# Side-chain edits to a minibinder against a Bacteroidota stress responsive protein

The binder covers a largely helical patch of a Bacteroidota stress responsive protein, where charged and nonpolar side chains lie close together. All structures and binding effects described here are computed, not measured.

Target sequence: MIRHIVMFKLKQEYSAEEKAKYAAEIKEKLVMLPAKIPVIKKYEVGLDVLQTDRSYDIVLIAEFEDIKALDKYTVHPDHQEAVVLIRKHRNEIAVLDYKF

Starting binder, 93 residues: SRQERLAEQLVDIRAEIDDLKDGMEQRRAVDPAAVRRIDELKPQLKRVIEQAKAAGMYYIADYFSDELPILKRELRRVIAQYGGEGYAAANSQ

The two are predicted to dock like this:
């Protein structure tokens, strides 16, 4: 099994209201993916609640059977649509993939 | 579409390389035919990555480009761990 963890930090110039709006739009787009992408085993999207200087804004936690399944997710057209939306609003990204 | 075809090629080529490597790992032995096949597949993967870039699939192309050094390192580890001296010399190119 592969656990895929991604965190996004939204653009610094966004107001708190803009960050909340865009984070919700990104979450909505992401949570629709498990119904469209069969290789997704588990999929969770969370919004940060503490909003400290060290905080990221959005976390994605997903599980895949193996690297081939992760690759199929990565190249999937619906995932690419989500990437376009995320890249429009994000300033930073952090990624961790580990076997378990 | 062209983009869908290229995406499928990238996934399938990486999967074949991984399957061949995993087979040698499970048997704890180097298979010369598997190594030759992997050596054929790596240039094919690079070519399809370039085609993906040309088709505007930059995110996907970058994703697979980042994996190339890892695939080379993993193959070298398997050869070093389970291969004989003569085999390692033949694959030094």

Binder helix 1 meets the target through A7, V11, R14 and A15, and helix 3 through Y59, I60, Y63 and F64. Target residues are always labelled as such, and all others belong to the binder. Each trial is compared with the parent sequence, the best design up to that point.

Trial 1. R14D with F64D produces much looser predicted binding, and no reliable pose emerges. In the parent, R14 forms a salt bridge with target D71, while F64 lies against target D71 and V75. Two new carboxylates would probably repel that aspartate and leave the valine without its nonpolar partner.

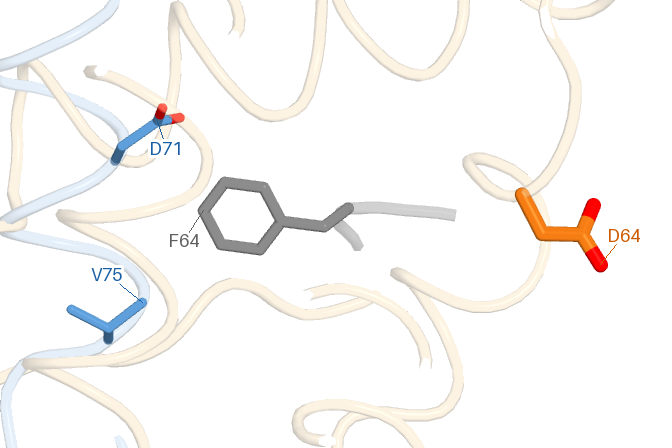
F64D overlaid on the parent pose near target D71 and V75, with the old side chain gray, the new one orange and target residues blue. In every panel, a dashed line is a polar contact in that particular model; only those that persist from model to model count as bonds in the text.

Trial 2. V11G with R14K is likely a major setback, leaving the binder's placement uncertain. V11 normally rests against target K68, D71, K72 and V75. Glycine removes that packing and tends to destabilize helices, while lysine keeps the charge at 14 but may not reproduce arginine's salt bridge.

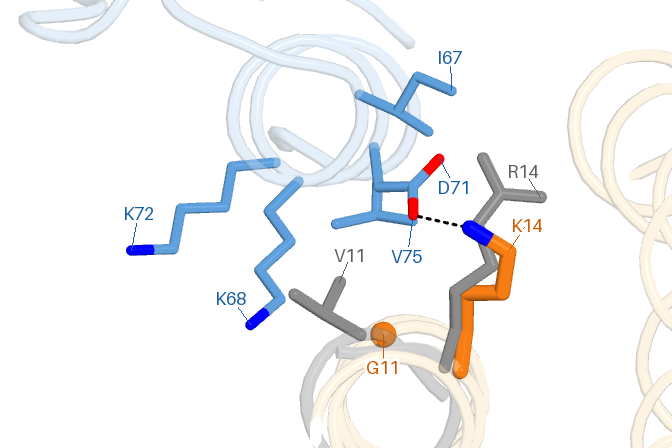
V11G and R14K with target I67, K68, D71, K72 and V75.

Trial 3. With I60M and F64L, the binder is predicted to hold the target far less firmly and finds no dependable pose. The parent's I60 touches target V75 and Q80, and F64 shares that valine. Both replacements are hydrophobic, which suggests that shape also matters here.

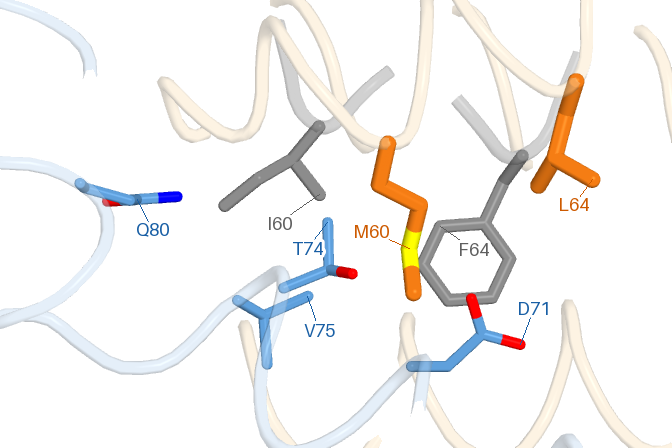
I60M and F64L with target D71, T74, V75 and Q80.

Trial 4. Y59F with Y63E sharply reduces predicted affinity, and the complex cannot be modelled with confidence. Y59, which lies on target H79 and V83, loses only its hydroxyl. Y63 hydrogen-bonds to target D71 and packs on target T74, so glutamate plausibly swaps a donor for a repelling charge.

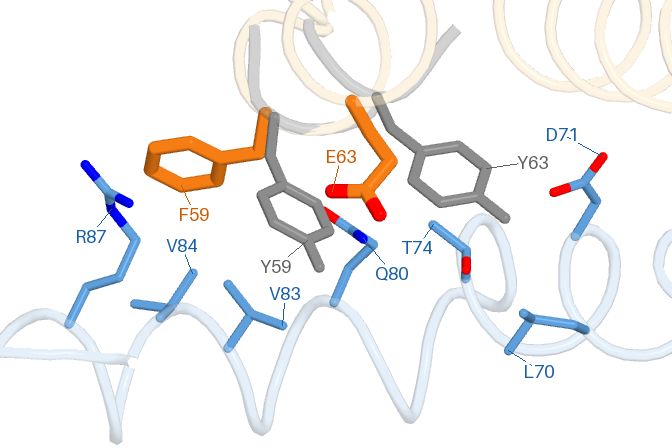
Y59F and Y63E with target D71, T74, Q80, V83 and R87.

Trial 5. The variant carrying A7L, R14E, A15Y and F64L is modelled as a severely compromised binder with no settled pose. A7 and A15 sit against target V75 and K68, respectively, where larger residues may not fit. Charge reversal beside target D71 and loss of the F64 ring could also contribute.

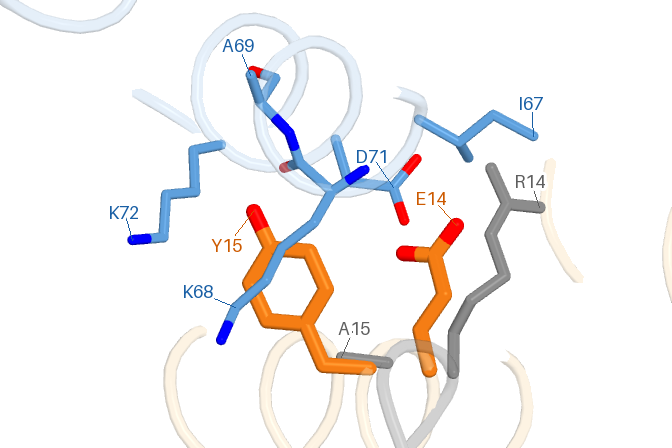
A15Y and R14E overlaid on the parent pose near target I67, K68, D71 and K72.

Trial 6. D18Q with K42F produces tighter predicted binding, and this variant becomes the parent sequence. D18 only grazes target I67, whereas the longer, neutral Q18 packs against it, probably a better match for a nonpolar side chain. R14 also reaches target I67, while V11 loses target K72. Position 42, in helix 2, makes no lasting target contact before or after, so its share is unknown.

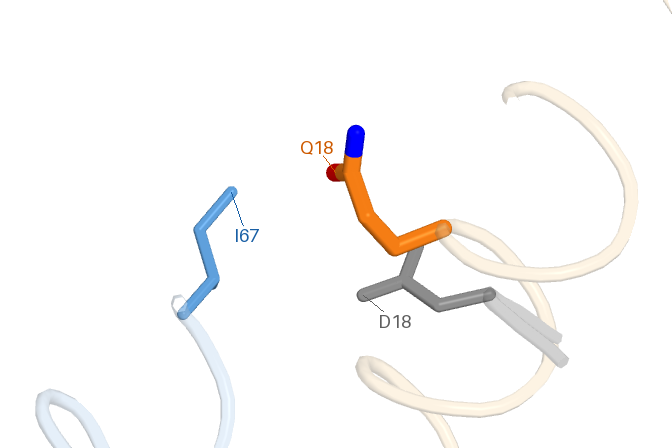
D18Q with target I67.

Trial 7. A7R with F64W is likely a large step backward, and no convincing pose is found. Both original residues touch target V75, and enlarging them may crowd it. Arginine also brings charge to a nonpolar contact.

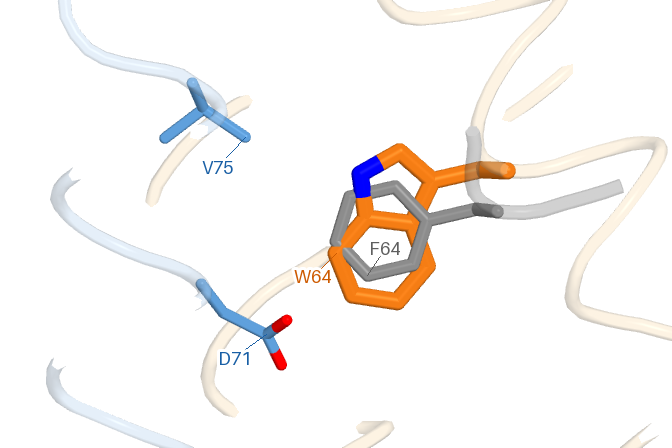
F64W with target D71 and V75.

Trial 8. With A15F and D22A, the binder is expected to grip much less firmly, and its position becomes unresolved. D22 has only a marginal contact with target K99, on a strand. A ring at 15 may clash with target K68, consistent with trial 5, although neither trial isolates that position.

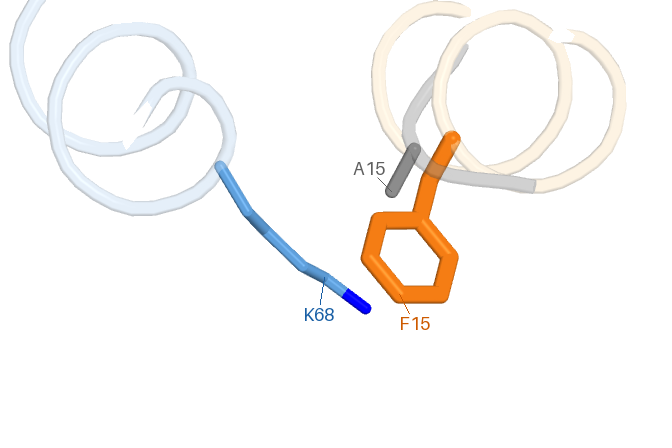
A15F with target K68.

Trial 9. Together, D22Y, Y59N, Y63W and F64M greatly lower predicted affinity and yield no trustworthy pose. The edits remove the Y63 hydroxyl that bonds to target D71, the F64 ring on target V75 and the Y59 ring on target H79, Q80 and V83. Their separate effects cannot be distinguished.

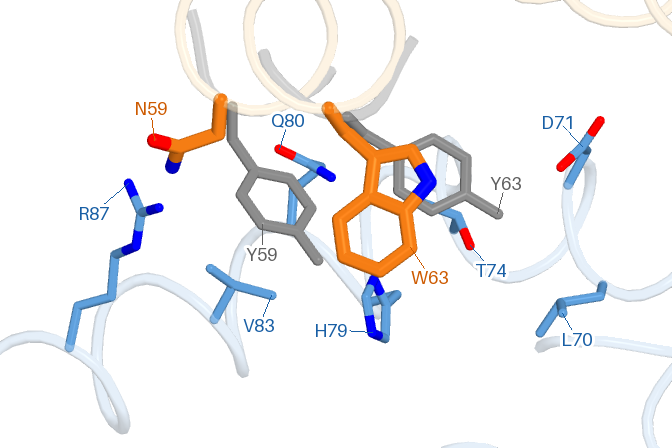
Y63W and Y59N overlaid on the parent pose near target D71, T74, H79, Q80 and V83.

Trial 10. The Y59D, Y63K variant behaves as a weaker binder in the prediction, despite new salt bridges from D59 to target R87 and from K63 to target D71. F64 loses target V75, R14 shifts its packing from target I67 to D71, and binder E67 approaches the like-charged target D71. The ion pairs apparently fail to offset the lost packing and added repulsion.

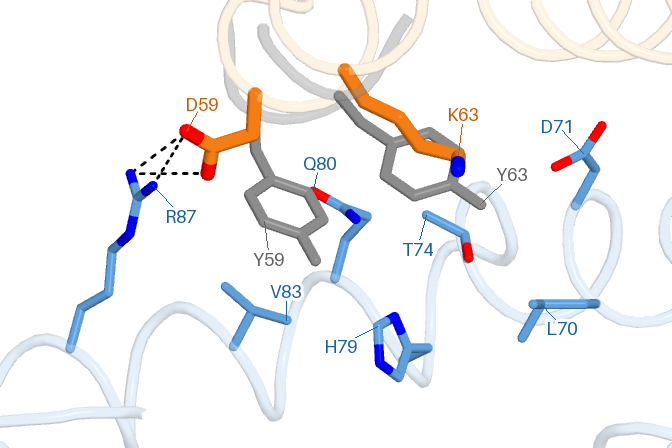
Y59D and Y63K with target D71, T74, H79, V83 and R87.

Trial 11. V11R with Y63N produces far looser predicted binding and no well-defined complex. Arginine puts a long, positive side chain where valine fits beside target K68, D71 and V75. Asparagine is probably too short to replace the tyrosine's hydrogen bond to target D71.

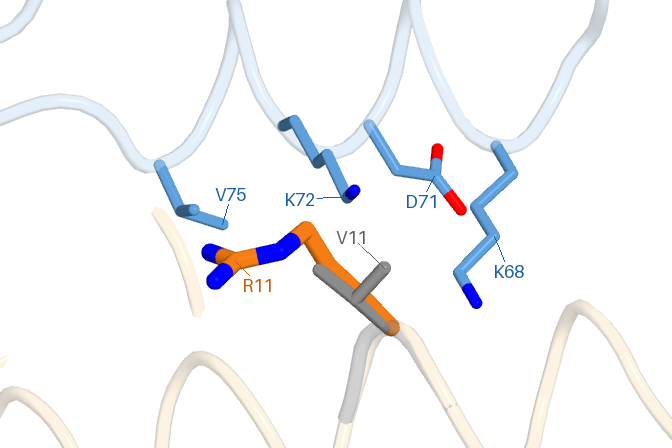
V11R overlaid on the parent pose near target K68, D71, K72 and V75.

Trial 12. The combination of Q18E, D22P, Y59L and I60Y is likely a serious setback. The binder shifts, bringing L59 onto target P77 and E8 into a salt bridge with target K72. Y60 keeps target V75 but loses target Q80, while A7, V11 and F64 all leave the valine. The bulkier Y60 may displace them, and proline may distort helix 1.

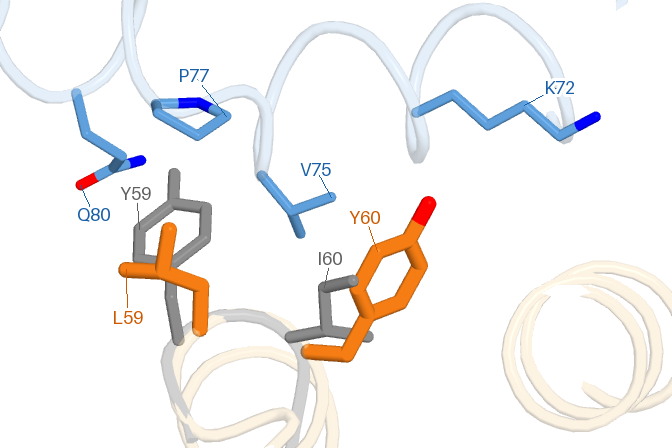
Y59L and I60Y, with the old binder overlaid on the new pose, near target K72, V75, P77 and Q80.

Trial 13. With R14H, Q18W, Y59I and F64Y, the binder is predicted to hold the target about as firmly, and the parent is retained. H14 and Y64 hydrogen-bond to target D71, which loses the R14 salt bridge and the Y63 hydrogen bond. Y64 keeps target V75, W18 covers target I67, I59 touches target V83 and R87, and D22 pairs with target K99. The aspartate thus seems to accept other donors when the surrounding packing survives.

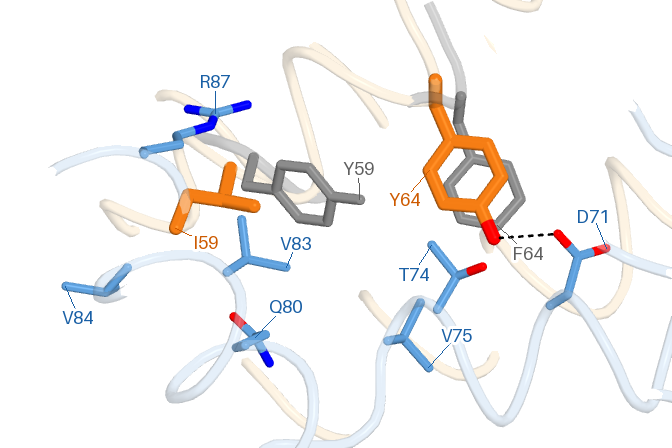
Y59I and F64Y with target D71, V75, V83 and R87.

Trial 14. R14Y with F64S strongly reduces computed affinity, with no credible pose. Both residues can donate hydrogen bonds, but tyrosine may be too large for arginine's place by target I67 and D71. Serine cannot cover target V75 as an aromatic ring does.

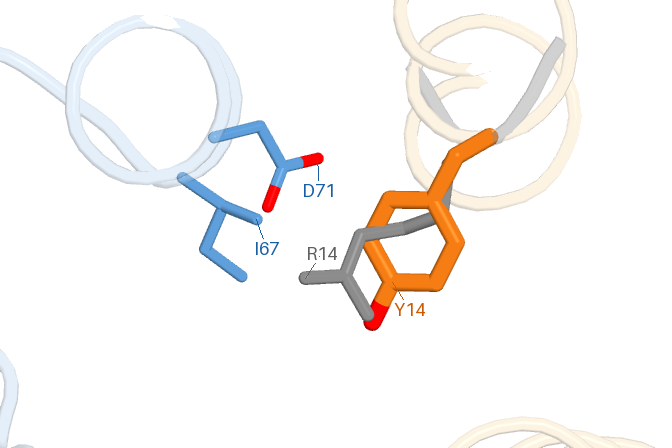
R14Y overlaid on the parent pose near target I67 and D71.

Trial 15. The Q18E, I60E variant is predicted to be a much poorer binder. E18 scarcely reaches target I67, and E60 stays on target V75 but loses target Q80. Placing carboxylates against nonpolar side chains probably costs hydration that the interface cannot repay.

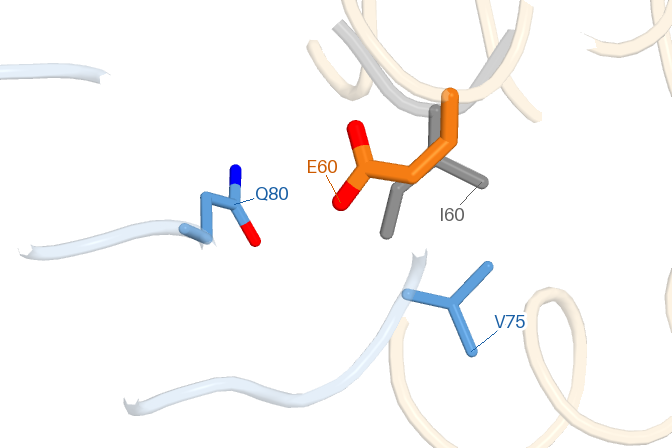
I60E with target V75 and Q80.

Trial 16. S65A with E67A produces tighter predicted binding, and both edits are carried forward. Neither of these helix 3 positions steadily touches the target before or after, so contacts do not explain the gain. Alanine may stabilize the helix, and E67A removes the charge that approached target D71 in trial 10.

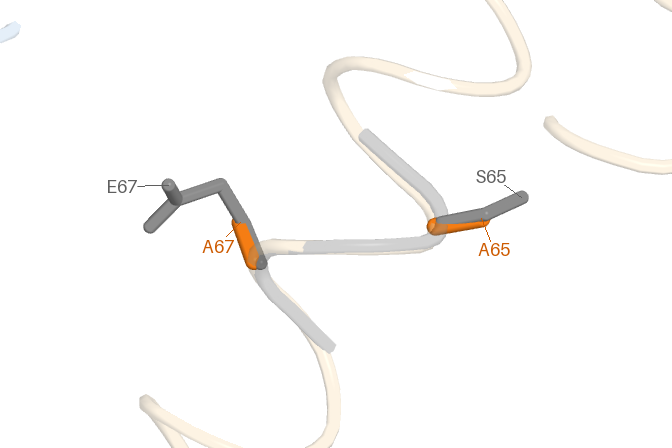
S65A and E67A, with no target residue near enough to draw.

Trial 17. The set D39H, E40A, Y59L and Y82F is likely an improvement and is kept. L59 packs on target R87 in place of the tyrosine's contacts with target H79, Q80 and V83, plausibly using the arginine's nonpolar stem. Positions 39 and 40 in helix 2 and 82 in helix 3 remain without steady target contacts, and no single edit can be credited.

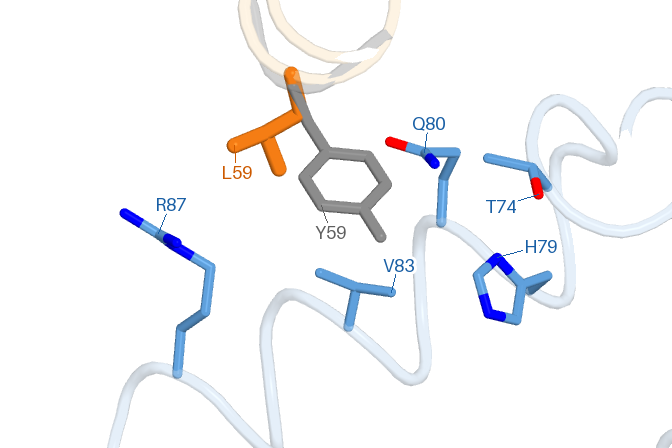
Y59L with target T74, H79, Q80, V83 and R87.

The trial 17 variant is the best design overall, with a confidently modelled interface and far better predicted binding than the start. It carries D18Q, D39H, E40A, K42F, Y59L, S65A, E67A and Y82F. Its model also shows a salt bridge from D12 to target K68 and a hydrogen bond from Y63 to target T74.

Final binder: SRQERLAEQLVDIRAEIQDLKDGMEQRRAVDPAAVRRIHALFPQLKRVIEQAKAAGMYLIADYFADALPILKRELRRVIAQFGGEGYAAANSQ

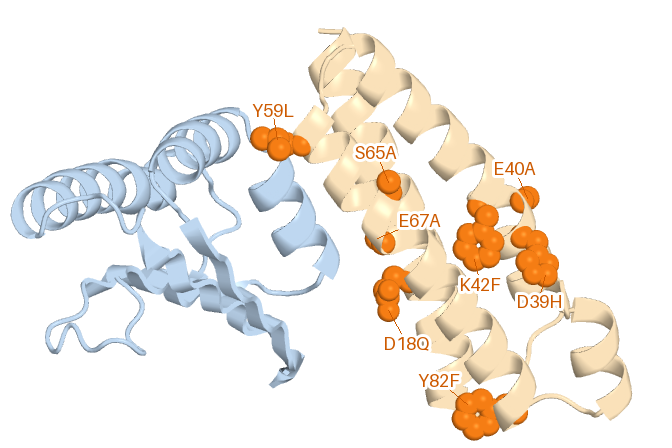
The final complex, with the target pale blue, the binder pale orange and side chains that differ from the start as orange spheres.

The predictions favor a binder that surrounds target V75 with closely fitting side chains and offers hydrogen-bond donors to target D71. That means alanine at 7, valine at 11, isoleucine at 60 and phenylalanine at 64, with R14 and Y63 facing the aspartate. H14 and Y64 are tolerated within one combination. Alanine suits position 15 against target K68, and a neutral residue long enough to reach target I67 suits 18. Position 59 is more permissive, with leucine against target R87 in the best design, and alanines at 65 and 67 are favored as a pair.

The predictions disfavor acidic residues facing target D71, I67 or V75, added bulk at 7, 11 or 15, loss of the ring at 64, and salt bridges gained at the expense of packing. Because every trial combines edits, these preferences remain inferences about individual positions.